# Design review of a minibinder against a GST N-terminal domain-containing protein

The target is a GST N-terminal domain-containing protein from Gammaproteobacteria.

Target sequence: MSAEFKPVAYLKNSCPFCFKFVMFMAEAGLMDSINIVRIDGDNEEEMNRYRTLLQEKTGATASFPTVEIEPGQFSSDSEGLIQHFAALKGIDPTTLPGLAYYKENLFPAYIARFKELKALKEKFGQ

Starting binder sequence: NLEDSNVSEEEAEEVLKKLKEAYERYKELKEEYPIDPSMGLIFYFTSKYYREFKEAVKNGDFRGYRKYKAALRAAKEGIRDFLDQREFNQ

Here is the predicted structure of the unmutated complex.
């Protein structure tokens, strides 16, 4: 019964954690095993709708990515999601060179730029 | 068997100590954020592998050592990402 459930991934554009998850799924050959709900992170009305939806379904502040891995079971834990799907296919995610390159070379830089922008916005708004 | 192990007892115990520290950090975070779906899976995996490795070290069985080192790496990355992901989505 639950083996026929196709997980639903709620993904926000311009999100490095979402891209980390997608990079893994694509490199592992698992993209066809999920349904993707693409959310426009630049559209405040769309974002608020999905924040409300996910808070109602999970009881927590919405986070991205969020995946319904079984009916009513949600996870926003991007590293845990990678481990979960890796275990299903018997893959060691550390052997995936594209994911490794992203996590070592682009992901940290993106997070650093986000934090810098956030700090500048706080300074500018004073 | 996932790997041949030439690890010393000292090296294995150091990794176990660090994995225990990561597990305890996750337990603290889980208590602070008990219904947060950002924590559930990696805490489960960290807890599982900490308990397995503790028993393996107790019995002198290091055949799965590479798996437990990988679990430690994933746990440390997950702790960092949990905090950053919350900030990014706030």
């Amino acid at each position: 019964m639950s083996a026929e459930f196709k997980p639903v991934a709620y993904l926000k554009n311009s999100c490095p954690f979402c891209f980390k998850f997608v990079m893994f799924m694509a490199e592992a050959g698992l993209m066809d095993s999920i349904n993707i709900v693409r959310i426009d992170g630049d559209n405040e009305e769309e974002m608020n709708r999905y924040r409300t939806l996910l808070q109602e379904k999970t009881g927590a502040t919405a986070s991205f990515p969020t995946v319904e891995i079984e009916p009513g079971q949600f996870s926003s834990d991007s590293e845990g999601l990678i481990q979960h799907f890796a275990a299903l296919k018997g893959i060691d995610p550390t052997t995936l060179p594209g994911l490794a390159y992203y996590k070592e070379n682009l992901f940290p830089a993106y997070i650093a730029r986000f934090k810098e922008l956030k700090a500048l916005k706080e300074k500018f708004g004073q | 068997n996932l790997e041949d192990s030439n690890v010393s007892e000292e090296e294995a115990e150091e990794v176990l100590k660090k994995l225990k520290e990561a597990y305890e950090r996750y337990k603290e975070l889980k208590e602070e954020y008990p219904i947060d779906p950002s924590m559930g899976l990696i805490f489960y995996f960290t807890s599982k592998y900490y308990r397995e490795f503790k028993e393996a070290v107790k019995n002198g069985d290091f055949r799965g050592y590479r798996k437990y080192k990988a679990a430690l790496r994933a746990a440390k990355e997950g702790i960092r990402d949990f905090l950053d992901q919350r900030e990014f989505n706030q």

All structures and binding effects described here are computed predictions, not experimental measurements.

1. The first step combines the binder mutations I42Y, D84Y and E87T, and is expected to reduce affinity. In the parent, I42 on helix 2 rests against target D77 and G80, while D84 and E87 on helix 3 form salt bridges with target K115 and K118. Removing both negative charges may be costly, but the variant has no reliable modelled placement and no single mutation can be blamed. The starting design remains the parent.

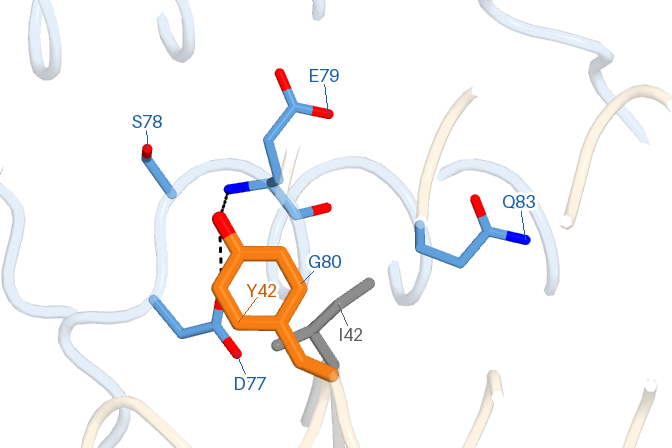
Binder I42Y, with the old side chain in gray, the new one in orange, and target D77, S78, E79, G80 and Q83 in blue. Each close-up shows one of several predicted models, with close polar atoms joined by dashes; the text counts only contacts that most of the models share.

2. Together, P37I, F45V and F88V are predicted to destabilize the complex severely. The parent's loop residue P37 touches target T58, its helix 2 residue F45 lies against target Q83 and H84, and its helix 3 residue F88 meets target C15, P16, F17, Y110 and F114. Two valines would cover much less surface than two phenyl rings, a plausible cause, although the variant's binding geometry is uncertain.

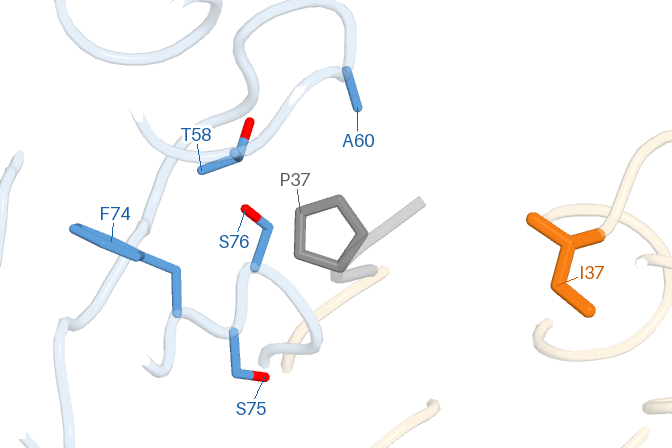
Binder P37I near target T58, F74, S75 and S76, with the variant laid onto the parent's pose.

3. With L41N, I42N and A74Q, predicted affinity is about unchanged. Binder L41 had filled a patch formed by target I69, S75, G80 and L81. Now neither N41 nor Q74 holds a lasting contact, N42 only grazes target D77, and binder E77 loses both its salt bridge to target K103 and its unfavorable proximity to target E79. The contacts do not explain why so much loss is tolerated. The parent is kept.

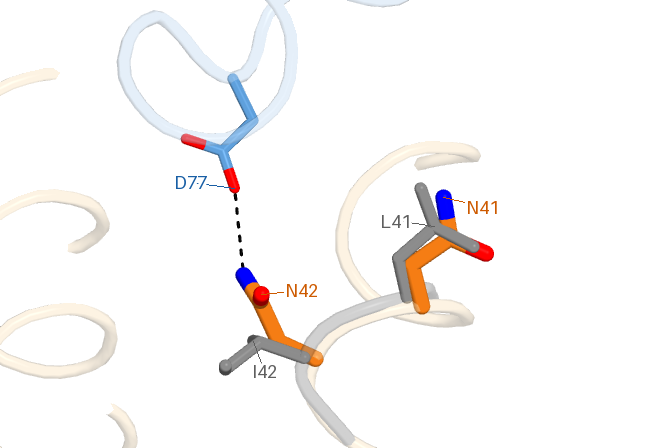
Binder L41N and I42N beside target D77, with the old binder laid onto the new pose.

4. D84Q alone has no clear effect on the predicted stability of the complex. The salt bridge to target K115 gives way to glancing contacts with target F17, F107, I111 and K115. A negative charge at binder position 84 therefore appears dispensable in this parent, which stays in place.

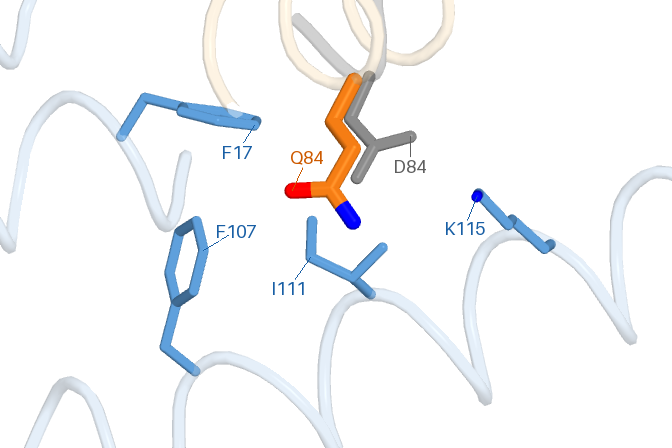
Binder D84Q among target F17, F107, I111 and K115.

5. Pairing I35M with L41M is expected to leave affinity much as it is. The binder's loop residue 35 trades a faint contact with target T58 for one with A60. On helix 2, M41 keeps the leucine's partners, reaches target H84 and adds a backbone hydrogen bond to target D77. Methionine seems an adequate hydrophobic substitute without being an advantage, and neither mutation is retained.

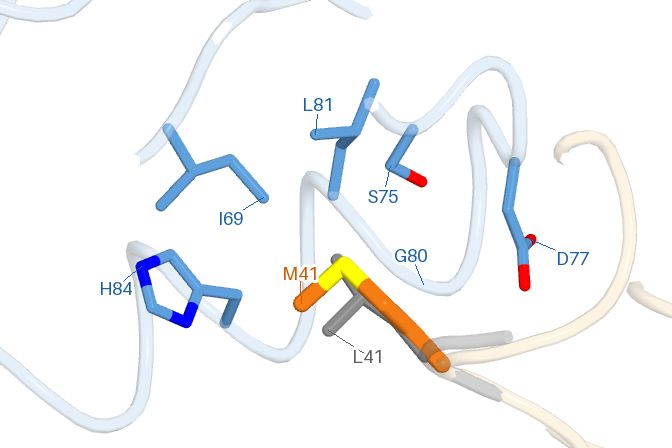
Binder L41M with target I69, S75, D77, G80, L81 and H84.

6. D84N is predicted neither to stabilize nor to destabilize the complex appreciably. The asparagine hydrogen bonds to target K115 in place of the salt bridge and sits against target F17 and I111. As in step 4, a neutral amide serves about as well as the acid, and the parent keeps D84.

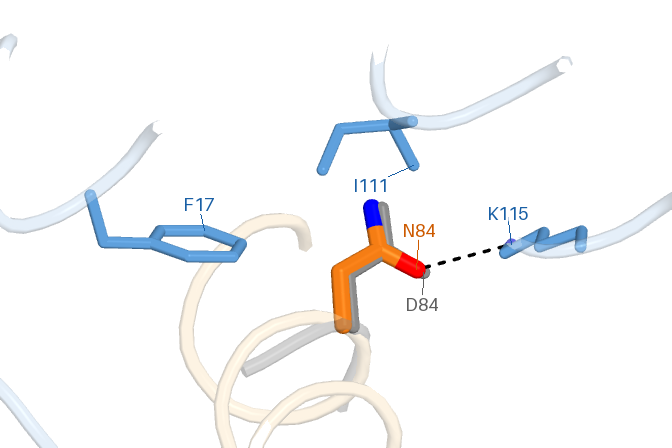
Binder D84N next to target F17, I111 and K115.

7. The combination of F45V and F88S is expected to reduce affinity. The parent's rings lie against target Q83 and H84 and against the nonpolar surface around target F17, Y110 and F114, respectively. A small polar serine is probably a poor match for that surface. However, the new contacts cannot be established, and F45V, shared with step 2, could account for part or all of the loss.

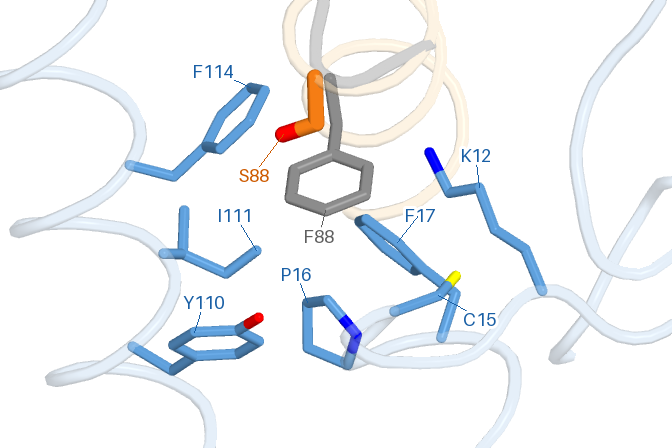
Binder F88S facing target C15, P16, F17, Y110, I111 and F114.

8. Introducing S38H and D81L is predicted to destabilize the complex. In the parent, loop residue S38 contacts target S76, and D81 on helix 3 lies against target F17 and F107 while pairing with target K20. Leucine would remove a repulsion from target E79 but also forfeit that salt bridge, and histidine may crowd the loop. Without a dependable structure for the variant, both ideas remain tentative.

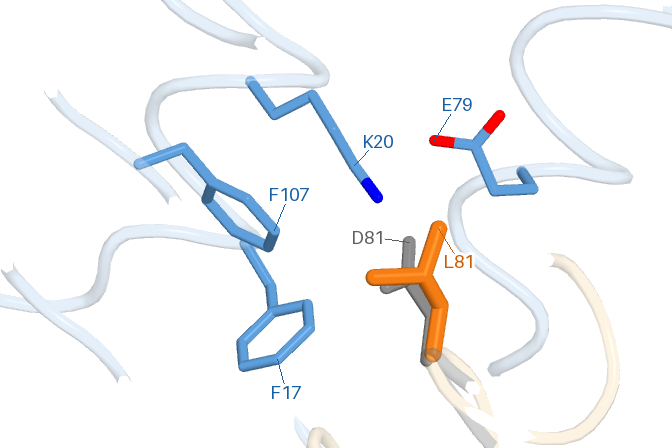
Binder D81L surrounded by target F17, K20, E79 and F107.

9. I42M on its own is expected to enhance affinity greatly. The methionine preserves the backbone hydrogen bond to target D77 and the contacts with target D77 and G80, and extends to target E79. Neighboring binder L41 also gains a backbone hydrogen bond to target D77. A longer, flexible side chain without a branch near the backbone may let helix 2 settle more closely. This variant becomes the parent.

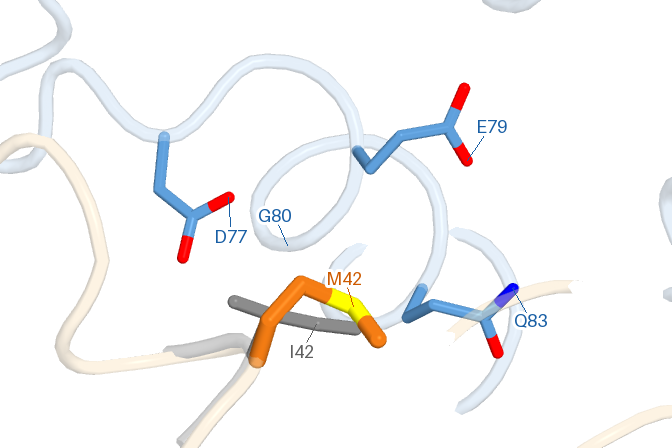
Binder I42M alongside target D77, E79, G80 and Q83.

10. The loop mutations N6D and S38T make little difference to predicted affinity. Binder position 6 has no persistent target contact with either side chain, and T38 exchanges the serine's contact with target S76 for a light touch on target D77. Binder L41 picks up target H84 but loses its new backbone hydrogen bond, suggesting that this bond is not the main source of the gain in step 9. The parent is unchanged.

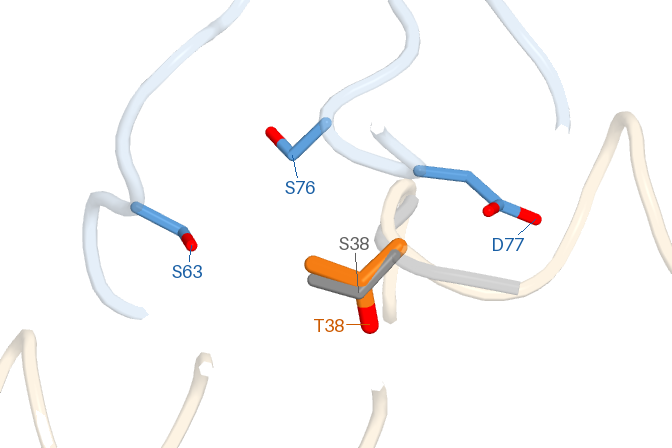
Binder S38T near target S63, S76 and D77.

11. E77D and Q85K, both on helix 3, are predicted to stabilize the complex. Binder D77 keeps the salt bridge to target K103 and remains close to target E79. Binder K85 retains the glutamine's contact with target F17 and its hydrogen bonds to target S63 and the backbone of F64 and S76, whose carbonyls should suit a charged amine. Target S78 now bonds to binder D81 instead of residue 85, while binder D81, F88 and N89 lose interactions with target F107, C15 and S63, respectively. The benefit cannot be assigned to either mutation, and both pass into the new parent.

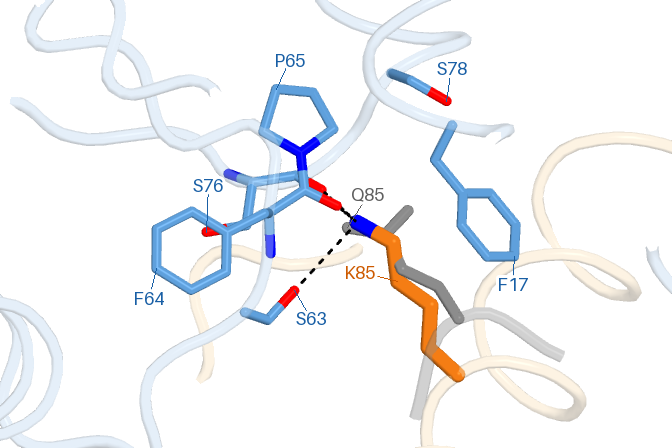
Binder Q85K with target F17, S63, F64, P65, S76 and S78.

12. Making M39F, G40K and F88I together is expected to enhance affinity. Binder positions 39 and 40, where the loop enters helix 2, only brush target D77 before and after. Binder I88 keeps target I111 and F114 and exchanges F17 for K115. Elsewhere, binder E87 gains a salt bridge to target K115, and the packing of M42 shifts from target D77 to Q83. The added charge pair may contribute, though no mutation is tested separately. All three are carried forward.

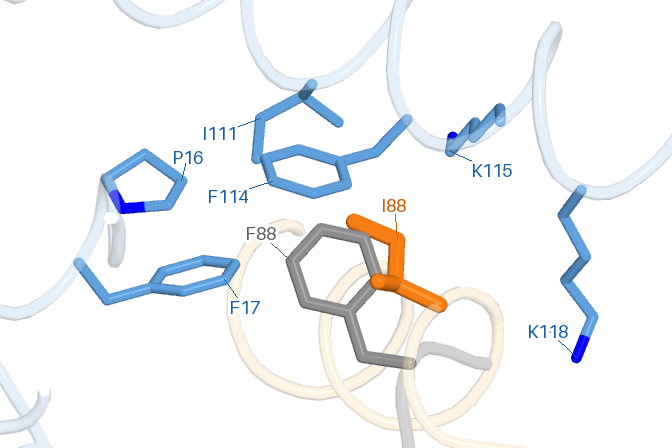
Binder F88I near target F17, I111, F114 and K115.

13. The single mutation E87Q is predicted to destabilize the complex sharply. In the parent, E87 lies against target K115, forms a salt bridge with it and makes a backbone hydrogen bond to target K118. The variant cannot be placed with confidence, but glutamine is nearly the same size as glutamate, so the lost charge beside these lysines is the likely cause.

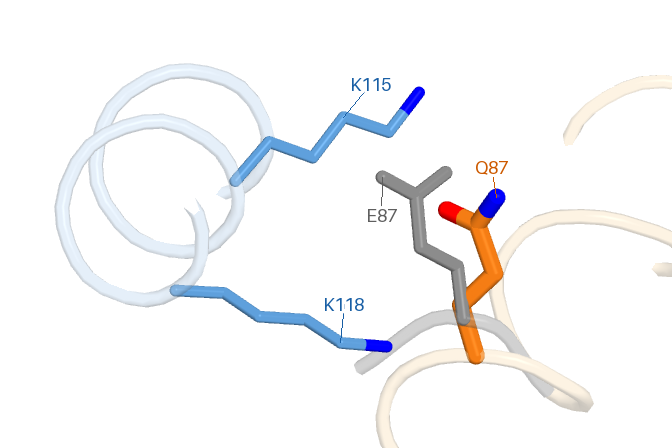
Binder E87Q beside target K115 and K118.

14. D77I, D81N and Q90S are jointly expected to reduce affinity by a large margin. Binder I77 still touches target E79 but cannot pair with target K103. Binder N81 stays against target F17 and F107 but loses the salt bridge to K20 and the hydrogen bond to S78, and binder K85 loses its bond to target S63. The terminal residue only skims target K118 either way. Since the packing survives, the missing polar interactions probably outweigh any relief of repulsion from target E79.

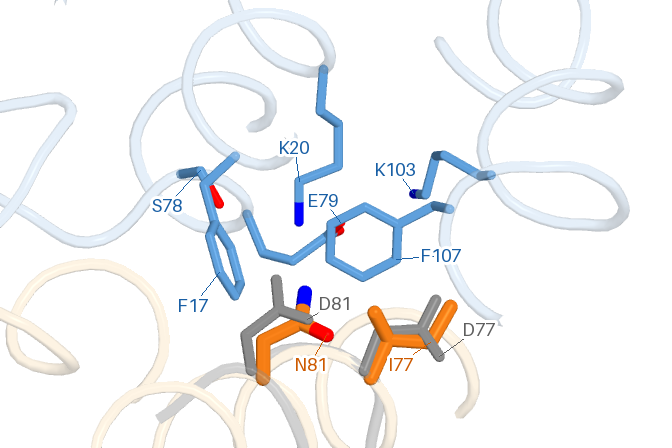
Binder D81N and D77I with target F17, K20, S78, E79, K103 and F107.

15. The set S38Y, L41N and M42N is predicted to destabilize the complex strongly. Binder Y38 leans on target S76 and D77, but N41 makes only marginal contact around target I69 and S75. Binder N42 hydrogen bonds to target D77 while giving up E79, G80 and Q83. A new salt bridge from binder R66 to target D92 does not compensate. The same asparagines are tolerated in step 3, so the difference may be that this parent has the favorable methionine to lose, though a cost from Y38 is also possible.

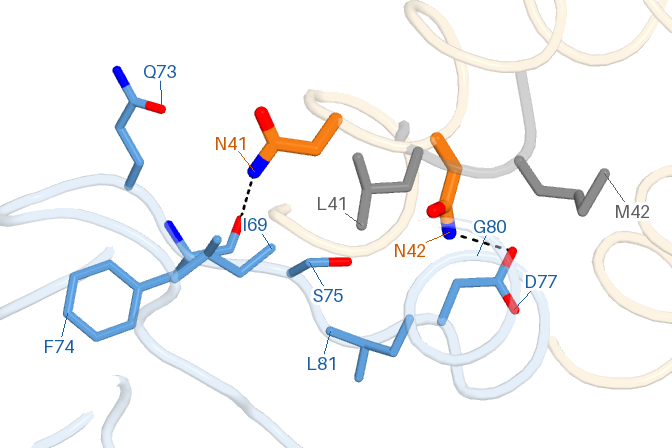
Binder L41N and M42N near target I69, S75, D77, G80 and L81.

16. F45S with D77W is expected to reduce affinity. Binder S45 scarcely reaches target Q83 and leaves H84 altogether. Binder W77 spreads over target E79, K103 and F107, but has no charge to offer the lysine. Its added surface apparently fails to repay the lost salt bridge, the lost helix 2 ring, or both.

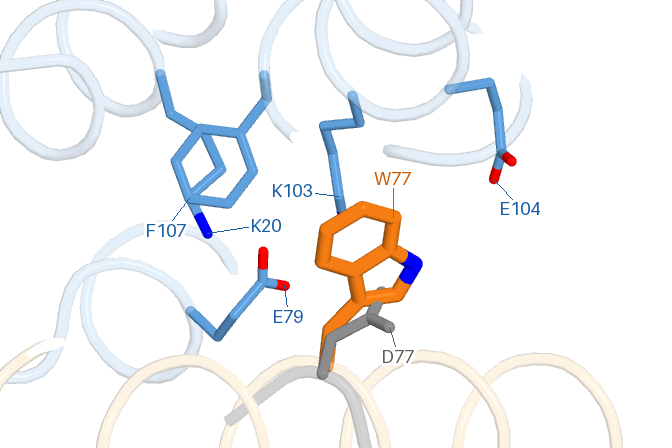
Binder D77W among target K20, E79, K103, E104 and F107.

17. Combining D84F and E87F is predicted to destabilize the complex substantially. Binder F84 contacts target F17, Y110, I111, F114 and K115, and binder F87 lies along target K115 and K118. Both salt bridges to K115 disappear, as does the hydrogen bond from binder D81 to target S78. Steps 4, 6 and 13 point to the charge at position 87 as the likelier loss, although the neutral substitutions at 84 are made in an earlier parent.

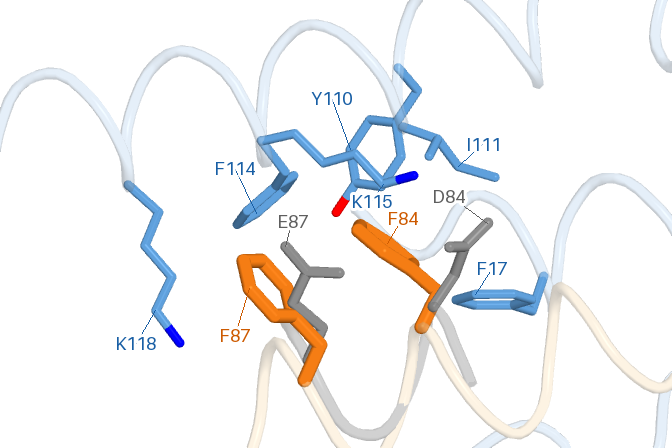
Binder D84F and E87F against target F17, Y110, I111, F114, K115 and K118.

The best design overall is the one from step 12. It carries M39F, G40K, I42M, E77D, Q85K and F88I, and is expected to have far higher affinity than the start, with a confidently modelled interface.

Final binder sequence: NLEDSNVSEEEAEEVLKKLKEAYERYKELKEEYPIDPSFKLMFYFTSKYYREFKEAVKNGDFRGYRKYKAALRAAKDGIRDFLDKREINQ

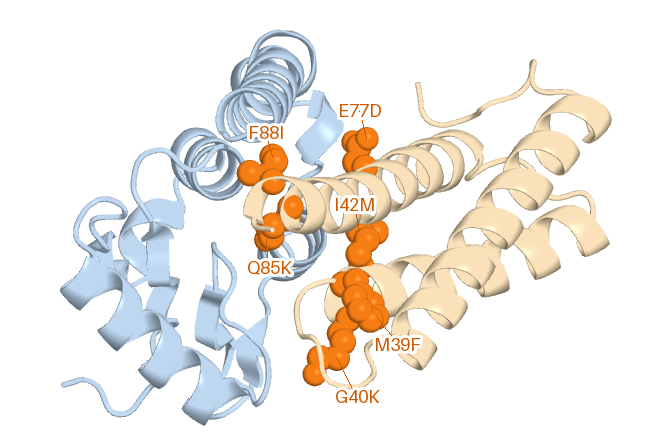
The whole final complex, with the target in pale blue, the binder in pale orange and the side chains that differ from the start as orange spheres.

The predictions favor a binder that brings hydrophobic side chains from helix 2 and well-placed charges from helix 3. On helix 2, methionine at 42, reaching across target E79, G80 and Q83, is the best-supported choice. Leucine or methionine at 41 covers the patch around target I69 and L81, though the starting design tolerates losing that contact. Phenylalanine at 45 is worth keeping against target Q83 and H84, since every variant that shrinks it fares worse, always in company with other mutations.

On helix 3, the clearest predicted preference is glutamate at 87, beside target K115 and K118. Evidence from combined mutations also favors acids at binder 77 and 81 for target K103 and K20, lysine at 85 for the backbone of target F64 and S76, and a sizeable hydrophobic residue, isoleucine or phenylalanine, at 88 for target I111 and F114. Binder position 84 accepts an acid or an amide in the starting design. The predictions argue against neutralizing binder positions 77, 81 and 87, putting small residues at 45 and 88, or trading salt bridges for aromatic bulk, even when the larger side chain touches more of the target.